Researcher: The target is a four-helix bundle protein from Chloroflexota: MPVQSLEEIEIFKLAEEISDKWWNIVSSWSPFAKDTIGKQLVRAVDSIGANIAESYGRYHFAEKINHLYYSRGSLYEAKFFARRALKRKLVDQATYDNMLGDLSKLAPMLNAYIKSKRTQKKNA

The starting antibody Fv, numbered sequentially along each chain, is: VH: QVQLQQWGAGLLKPSETLSLTCAVYGGSISGYIWSWIRQPPGKGLEWIGEIDEFGDTDYNPSLKSRVTISVDTSKNQFSLKLSSVTAADTAVYYCARYYFRADGFGAQNWGQGTLVTVSS VL: DVVMTQSPLSLPVTPGEPASISCRSSQSLADELGMYMFDWYLQKPGQSPQLLIYLLEVRASGVPDRFSGSGSGTDFTLKISRVEAEDVGVYYCMQGNHSPKTFGQGTKVEIK

Predicted complex (target, then binder):
């Protein structure tokens, strides 16, 4: 079976699109907001894709799965900082709802990918 | 690496105010959620509430009218006050760091616990 | 408040044998992203609680792989594949999906 390149994996492509979108949201903020909540939010959302990439590069299924768990943790961390941004009025409610929509697309795909890797581990 | 050390008065009379402090070593108070949890002798755990580095709190509704959690970032400390105590407030009180990052979640670091006894 | 009900409340075990602890919530714990803020804690005799499992199934750093968590909806399980003497203590489940955060009543694991 041919192995997909990292850039062909649907969850990675979506994670990168979301990261670029959230970068654009943050880059208009004041210097203080960028240096505090903005830094953490961008790091969290970028870590979703970064951990998928790390999982891809690992040989052993146990390590691949652990990095996918880190990616899922990053998704929830990104939700946390998006809520802080709303509370600090750095985004309005409509922008926040759109950001949650982004994460709601990723979460089930990432869980399905984790399940797939767990199934592959069992059959190896 | 992160260590929490807590202190405060261990013996109170009814109607007094419980006051405990938790100091954070080996890490910054910024960027995390800081919790208080209590355990009456021989009983289970009860979440009291939490605070973030910006002072935003969430309190157990059962205690909300009597509880104040505060943070002092300059001292790297957070604190609990519980007013109008009764014998029902006798418990071991724990501070904890609620970790909220990609590599971990949950109350990952706990203070040593402080027994607070409310005598009648 | 979400009520967390553990079963059993007392669990005598023989070292080397498996153990299983059940936790049931009074309402579903999946959030809008389908994720569970669900933890297991162990309180060894005379110690502060320590985190074993977070986000339903992920072992905390330093926790041996004999510990595993699972569940969905309202039903959750902690398994210890082979109990060791150092595993004695009181196990608590905890949900963080709904405020206030709430713990189960605890399961005391002891050597019989």
């Amino acid at each position: 079976m041919p192995v997909q390149s990292l850039e062909e994996i649907e969850i990675f492509k979506l994670a990168e699109e979301i990261s670029d979108k959230w970068w654009n949201i943050v880059s208009s903020w004041s210097p203080f907001a960028k240096d505090t909540i903005g830094k953490q939010l961008v790091r969290a959302v970028d870590s979703i894709g970064a951990n998928i990439a790390e999982s891809y590069g690992r040989y052993h299924f146990a390590e691949k799965i652990n990095h996918l768990y880190y990616s899922r943790g990053s998704l929830y961390e990104a939700k946390f900082f998006a809520r802080r941004a709303l509370k600090r009025k750095l985004v309005d409610q409509a922008t926040y709802d759109n950001m949650l929509g982004d994460l709601s697309k990723l979460a089930p795909m990432l869980n399905a990918y984790i399940k797939s890797k767990r199934t592959q581990k069992k059959n190896a | 690496q992160v260590q929490l050390q807590q202190w405060g008065a261990g013996l109170l009379k009814p109607s007094e105010t419980l006051s405990l402090t938790c100091a954070v070593y080996g890490g910054s108070i910024s960027g995390y959620i800081w919790s208080w949890i209590r355990q009456p002798p021989g009983k289970g755990l009860e979440w009291i509430g939490e605070i973030d580095e910006f002072g935003d709190t969430d309190y157990n509704p059962s205690l909300k009218s009597r509880v104040t959690i505060s943070v002092d970032t300059s001292k790297n400390q957070f604190s609990l006050k519980l007013s109008s105590v009764t014998a029902a407030d006798t418990a071991v009180y724990y501070c904890a760091r609620y970790y909220f990052r990609a590599d971990g979640f949950g109350a990952q670091n706990w203070g040593q616990g402080t027994l607070v006894t409310v005598s009648s | 408040d979400v009520v967390m009900t553990q079963s059993p409340l007392s669990l005598p075990v023989t070292p080397g044998e498996p153990a299983s602890i059940s936790c049931r919530s009074s309402q579903s714990l999946a959030d809008e992203l389908g994720m569970y803020m669900f933890d297991w804690y162990l309180q060894k005799p005379g110690q502060s609680p320590q985190l074993l499992i977070y986000l339903l199934e992920v072992r905390a750093s330093g926790v041996p792989d004999r510990f595993s968590g699972s569940g969905s909806g309202t039903d959750f399980t902690l398994k210890i594949s082979r109990v060791e003497a150092e595993d004695v203590g009181v196990y608590y489940c905890m949900q963080g999906n709904h405020s206030p955060k709430t713990f189960g009543q605890g399961t005391k694991v002891e050597i019989k």

Where does it sit?

Modeller: On a helical face where the target's aromatic Y69, Y70, Y76 and F80 lie among its charged R72, E77, K79, R84 and R88. Antibody residues carry a VH or VL label; the rest are the target's. All structures and outcomes here are predicted, not measured.

Researcher: What do VH D56Y and VH A102L do?

Modeller: The pair ranks far worse, with no reliable pose. In the template, our best design so far, VH D56 in CDR-H2 forms salt bridges with R84 and R88, while VH A102 in CDR-H3 rests against Y70 and S74. Lost charge or added bulk could be responsible.

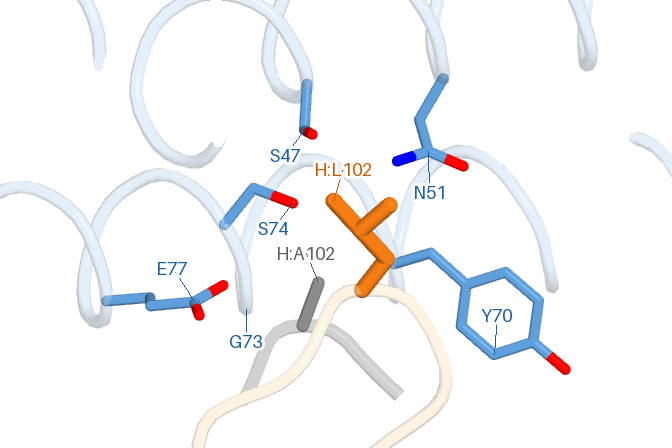
VH A102L near target Y70, S74 and E77, with the old side chain gray, the new orange and target residues blue. Dashes in these pictures mark polar contacts in a single prediction; the description keeps to bonds found in a majority of the models.

Researcher: And VH F100A with VH A102H?

Modeller: That ranks worse. The histidine keeps alanine's contacts, including a backbone hydrogen bond to E77. VH A100 in CDR-H3 loses phenylalanine's packing on F80 and only grazes E77, making the missing ring the likelier cause.

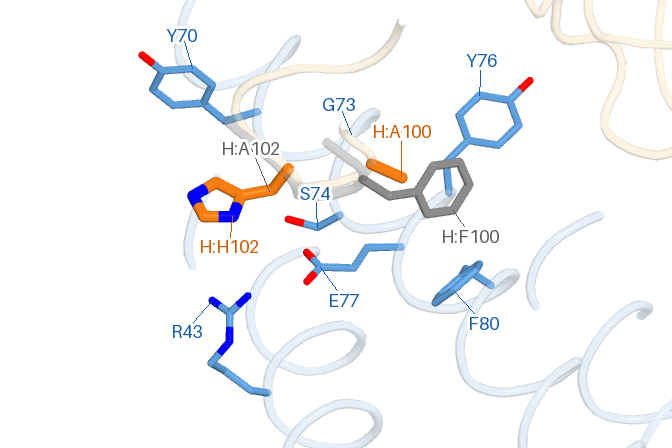
VH F100A and A102H with target Y70, E77 and F80.

Researcher: What about VL N97T, in CDR-L3?

Modeller: The ranking hardly moves. Neither asparagine nor threonine makes lasting contact with the target.

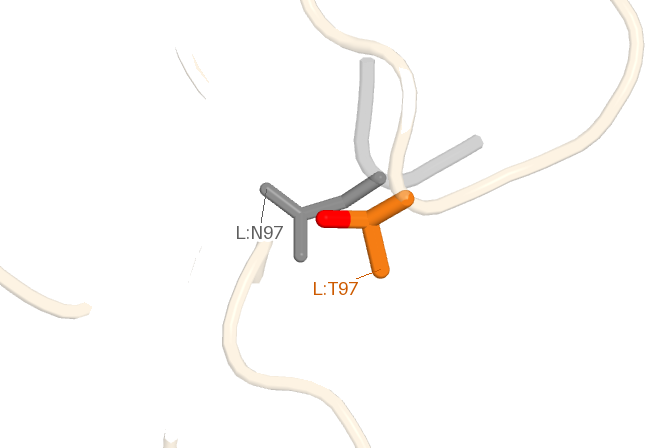
VL N97T, with no target residue near enough to draw.

Researcher: Suppose VH F100M comes with VL E57G?

Modeller: The design ranks far worse and has no dependable pose. It gives up the ring against F80 and the CDR-L2 glutamate that packs on Y69 and pairs with R72. Either loss might matter.

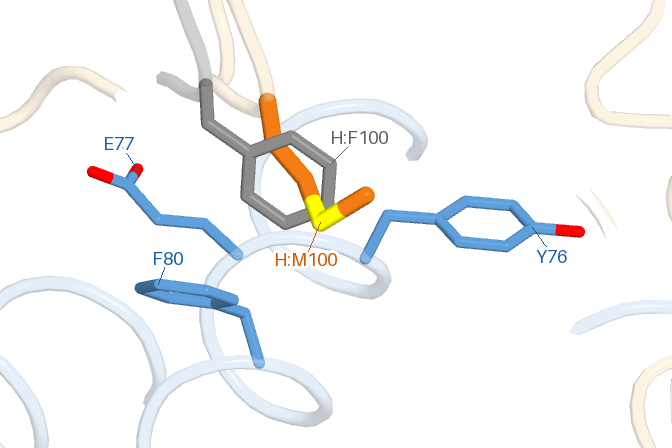
VH F100M beside target Y76, E77 and F80.

Researcher: How does VH R101N fare alone?

Modeller: It ranks far worse, leaving the placement uncertain. This CDR-H3 arginine forms a salt bridge with E77 in the template. Asparagine is shorter and neutral, so reach or charge may be what is missing.

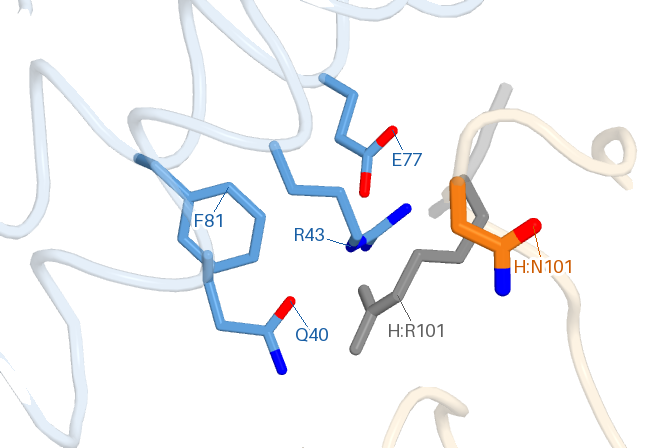
VH R101N with target Q40, R43 and E77.

Researcher: And VH F54L plus VL M37L?

Modeller: They rank about level with the template. In CDR-H2, VH L54 loses phenylalanine's contact with I37 but keeps R88. In CDR-L1, VL L37 packs on Y76 as methionine does. Both stay hydrophobic, which seems to suffice.

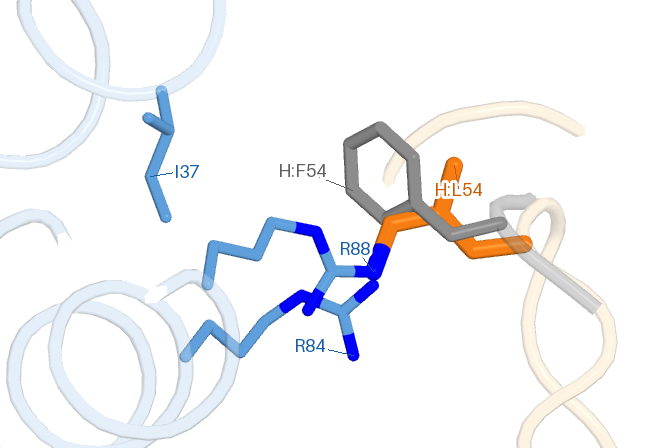
VH F54L near target I37, R84 and R88.

Researcher: What happens with VH A102G and VL G34E?

Modeller: This step ranks better and becomes the template. VH G102 sheds the packing on Y70 and S74 but retains the backbone bond to E77. VH F100 gains contact with E77, and VH R101 with R43, so glycine may let the loop resettle. VL position 34 in CDR-L1 has no stable contact either way, though an indirect contribution remains possible.

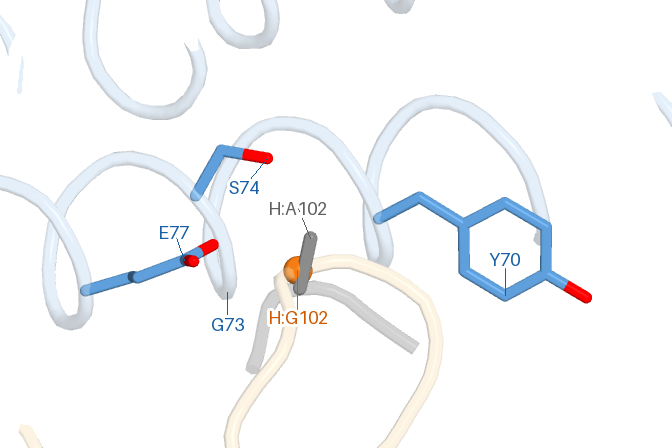
VH A102G with target Y70, S74 and E77.

Researcher: What about VH I33F together with VL N97T?

Modeller: The combination ranks better, and both carry forward. In CDR-H1, isoleucine only brushes F80, whereas phenylalanine packs against it. VL T97 loses a faint touch on Y76. Elsewhere, VL E32 gains packing on K79 and VH R101 leaves R43. Since VL N97T alone changes little on the starting design, the new ring probably explains the gain.

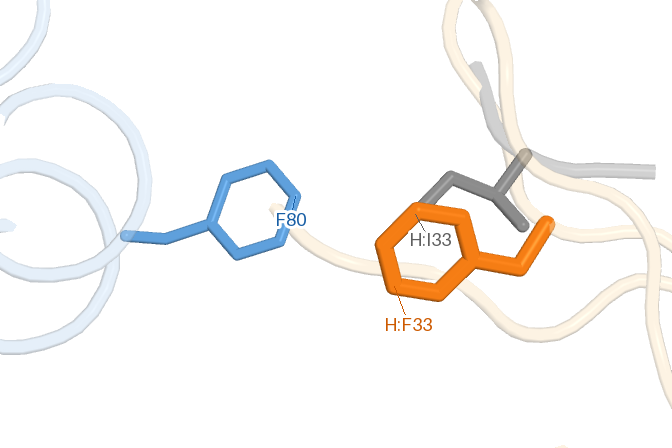
VH I33F beside target F80.

Researcher: And VH F100S with VH D103G?

Modeller: That ranks far worse. The originals pack on Y76 and F80, and on Y70, respectively; neither small replacement holds a contact. VH F54 also loses I37 and VH D56 loses R88, suggesting that trimming CDR-H3 unsettles CDR-H2.

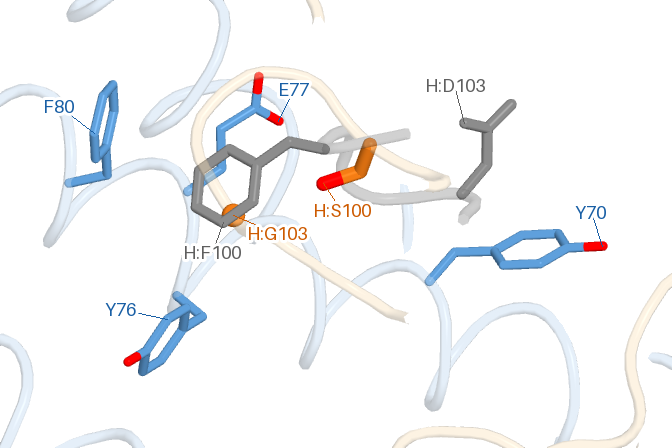
VH F100S and D103G with target Y70, Y76 and F80.

Researcher: What do VL D31N and VL E32D do in CDR-L1?

Modeller: Together they rank far worse. Both original acids form salt bridges with K79. Neutral VL N31 merely skims Y76 and K79, while the shorter VL D32 keeps its bridge but loses packing on K79 and L100. VL L33 picks up L75, apparently too little to compensate.

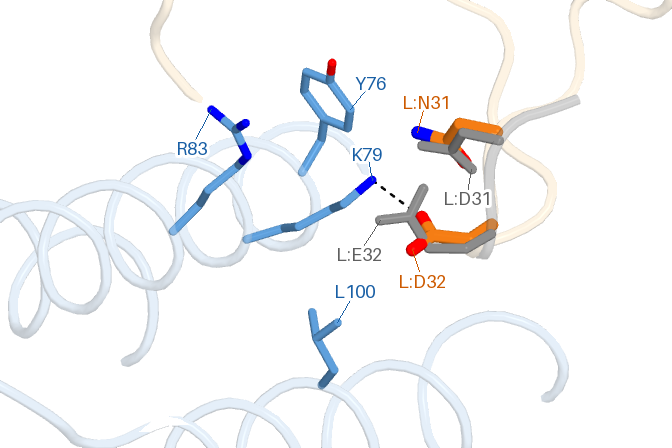
VL D31N and E32D near target Y76, K79 and L100.

Researcher: Suppose VH F100S is paired with VH D103W?

Modeller: It ranks far worse, and no convincing pose emerges. Tryptophan might crowd Y70, but the common feature with the glycine version is losing the ring against Y76 and F80.

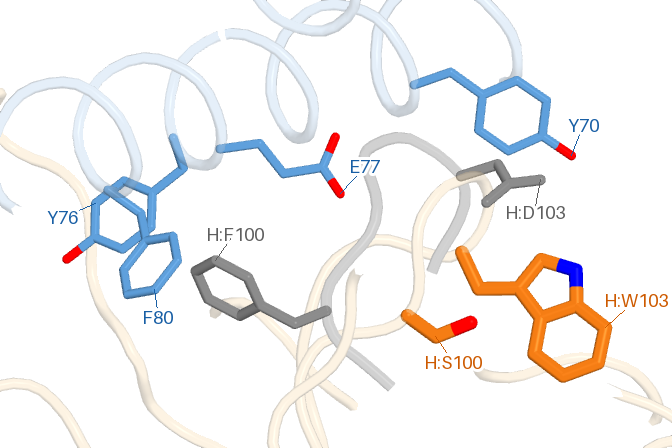
VH F100S and D103W with target Y70, Y76 and F80.

Researcher: How about VL M37Y and the framework substitution VL Y54L?

Modeller: The result ranks far worse. VL Y37 still packs on Y76, and VL L54 loses only a marginal contact with Y70. VH F54 loses I37 and VL E32 its packing on K79, yet VH R101 gains bonds to Q40 and E77, and VL E57 to Y69. These mixed changes don't readily explain the drop.

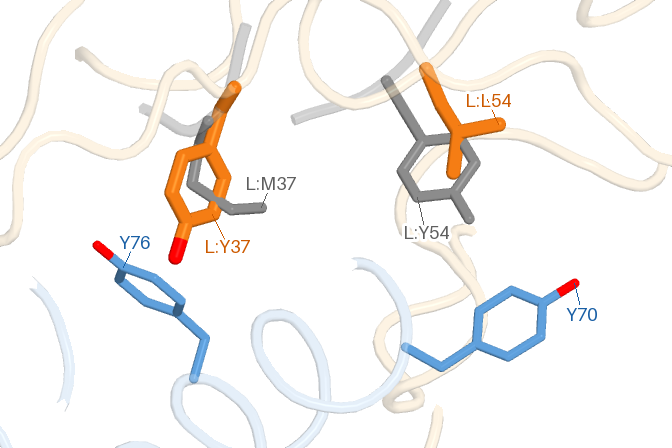
VL M37Y and Y54L near target Y70 and Y76.

Researcher: And VH E53I, in CDR-H2?

Modeller: It ranks better and joins the template. Glutamate scarcely reaches Q40, whereas isoleucine packs on F81. A nonpolar side chain plausibly suits that aromatic surface better than a charged one.

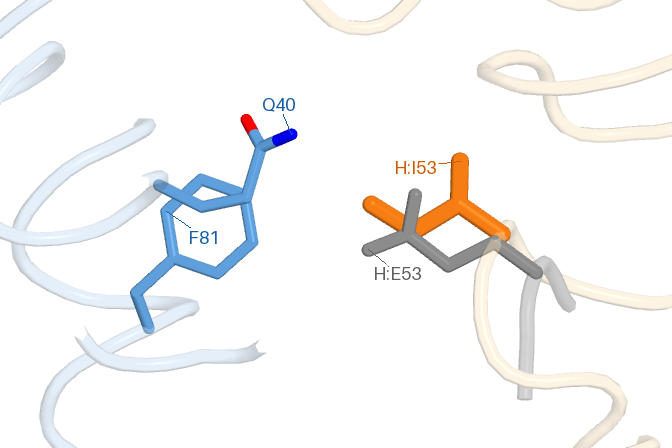
VH E53I with target Q40 and F81.

Researcher: What of VH D56Q with VH F100E?

Modeller: This pair ranks far worse, without a trustworthy pose. Glutamine removes the charge facing R84 and R88, and glutamate replaces a ring packed on Y76, E77 and F80, possibly repelling E77. The effects can't be separated.

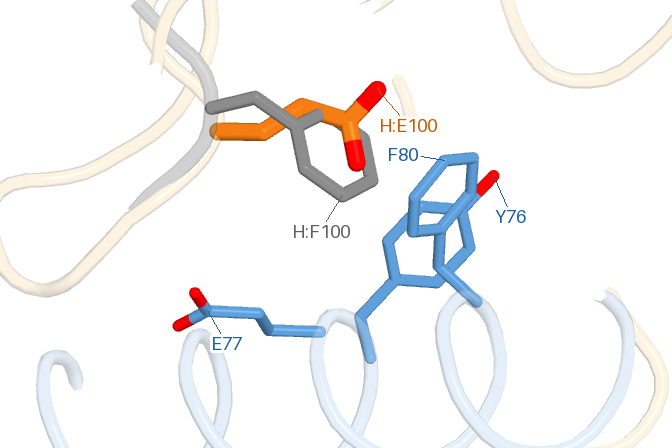
VH F100E beside target Y76, E77 and F80.

Researcher: And VH D56S plus VH G102W?

Modeller: They rank far worse. Serine loses the salt bridges to R84 and R88, hardly touching R84. Tryptophan keeps the backbone bond to E77 and adds packing on N51, Y70 and S74, which either strains the loop or fails to offset the lost charge.

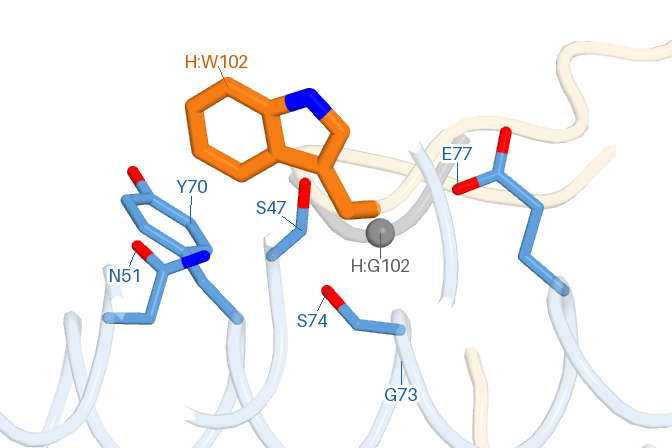
VH G102W near target N51, Y70, S74 and E77.

Researcher: Which design is best overall?

Modeller: The one carrying VH I33F, E53I and A102G with VL G34E and N97T. It ranks far better than the start, and its interface is confidently predicted: VH: QVQLQQWGAGLLKPSETLSLTCAVYGGSISGYFWSWIRQPPGKGLEWIGEIDIFGDTDYNPSLKSRVTISVDTSKNQFSLKLSSVTAADTAVYYCARYYFRGDGFGAQNWGQGTLVTVSS VL: DVVMTQSPLSLPVTPGEPASISCRSSQSLADELEMYMFDWYLQKPGQSPQLLIYLLEVRASGVPDRFSGSGSGTDFTLKISRVEAEDVGVYYCMQGTHSPKTFGQGTKVEIK

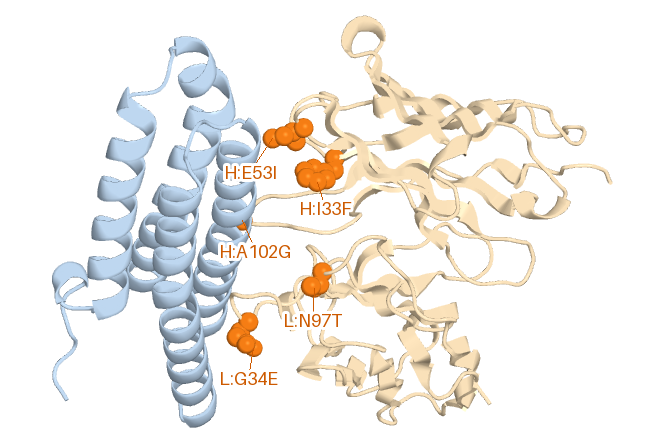
The final complex, target pale blue and antibody pale orange, with side chains that differ from the start as orange spheres.

Researcher: So what does this target want?

Modeller: The predictions favor hydrophobic cover for its exposed rings: VH F33 and F100 on F80, VH I53 on F81, and VH F100 and F105 with VL M35 and M37 on Y76. Around these they favor acids facing basic residues: VH D56 at R84 and R88, VL D31 and E32 at K79, and VL E57 at R72 and R118.

They also favor keeping VH R101, although its E77 bridge is absent from the final model, so its role is uncertain. Glycine appears sufficient at VH 102, where the backbone bonds to E77. Avoid removing the VH F100 ring, neutralizing those acids or enlarging VH 102, bearing in mind that these warnings all come from paired substitutions.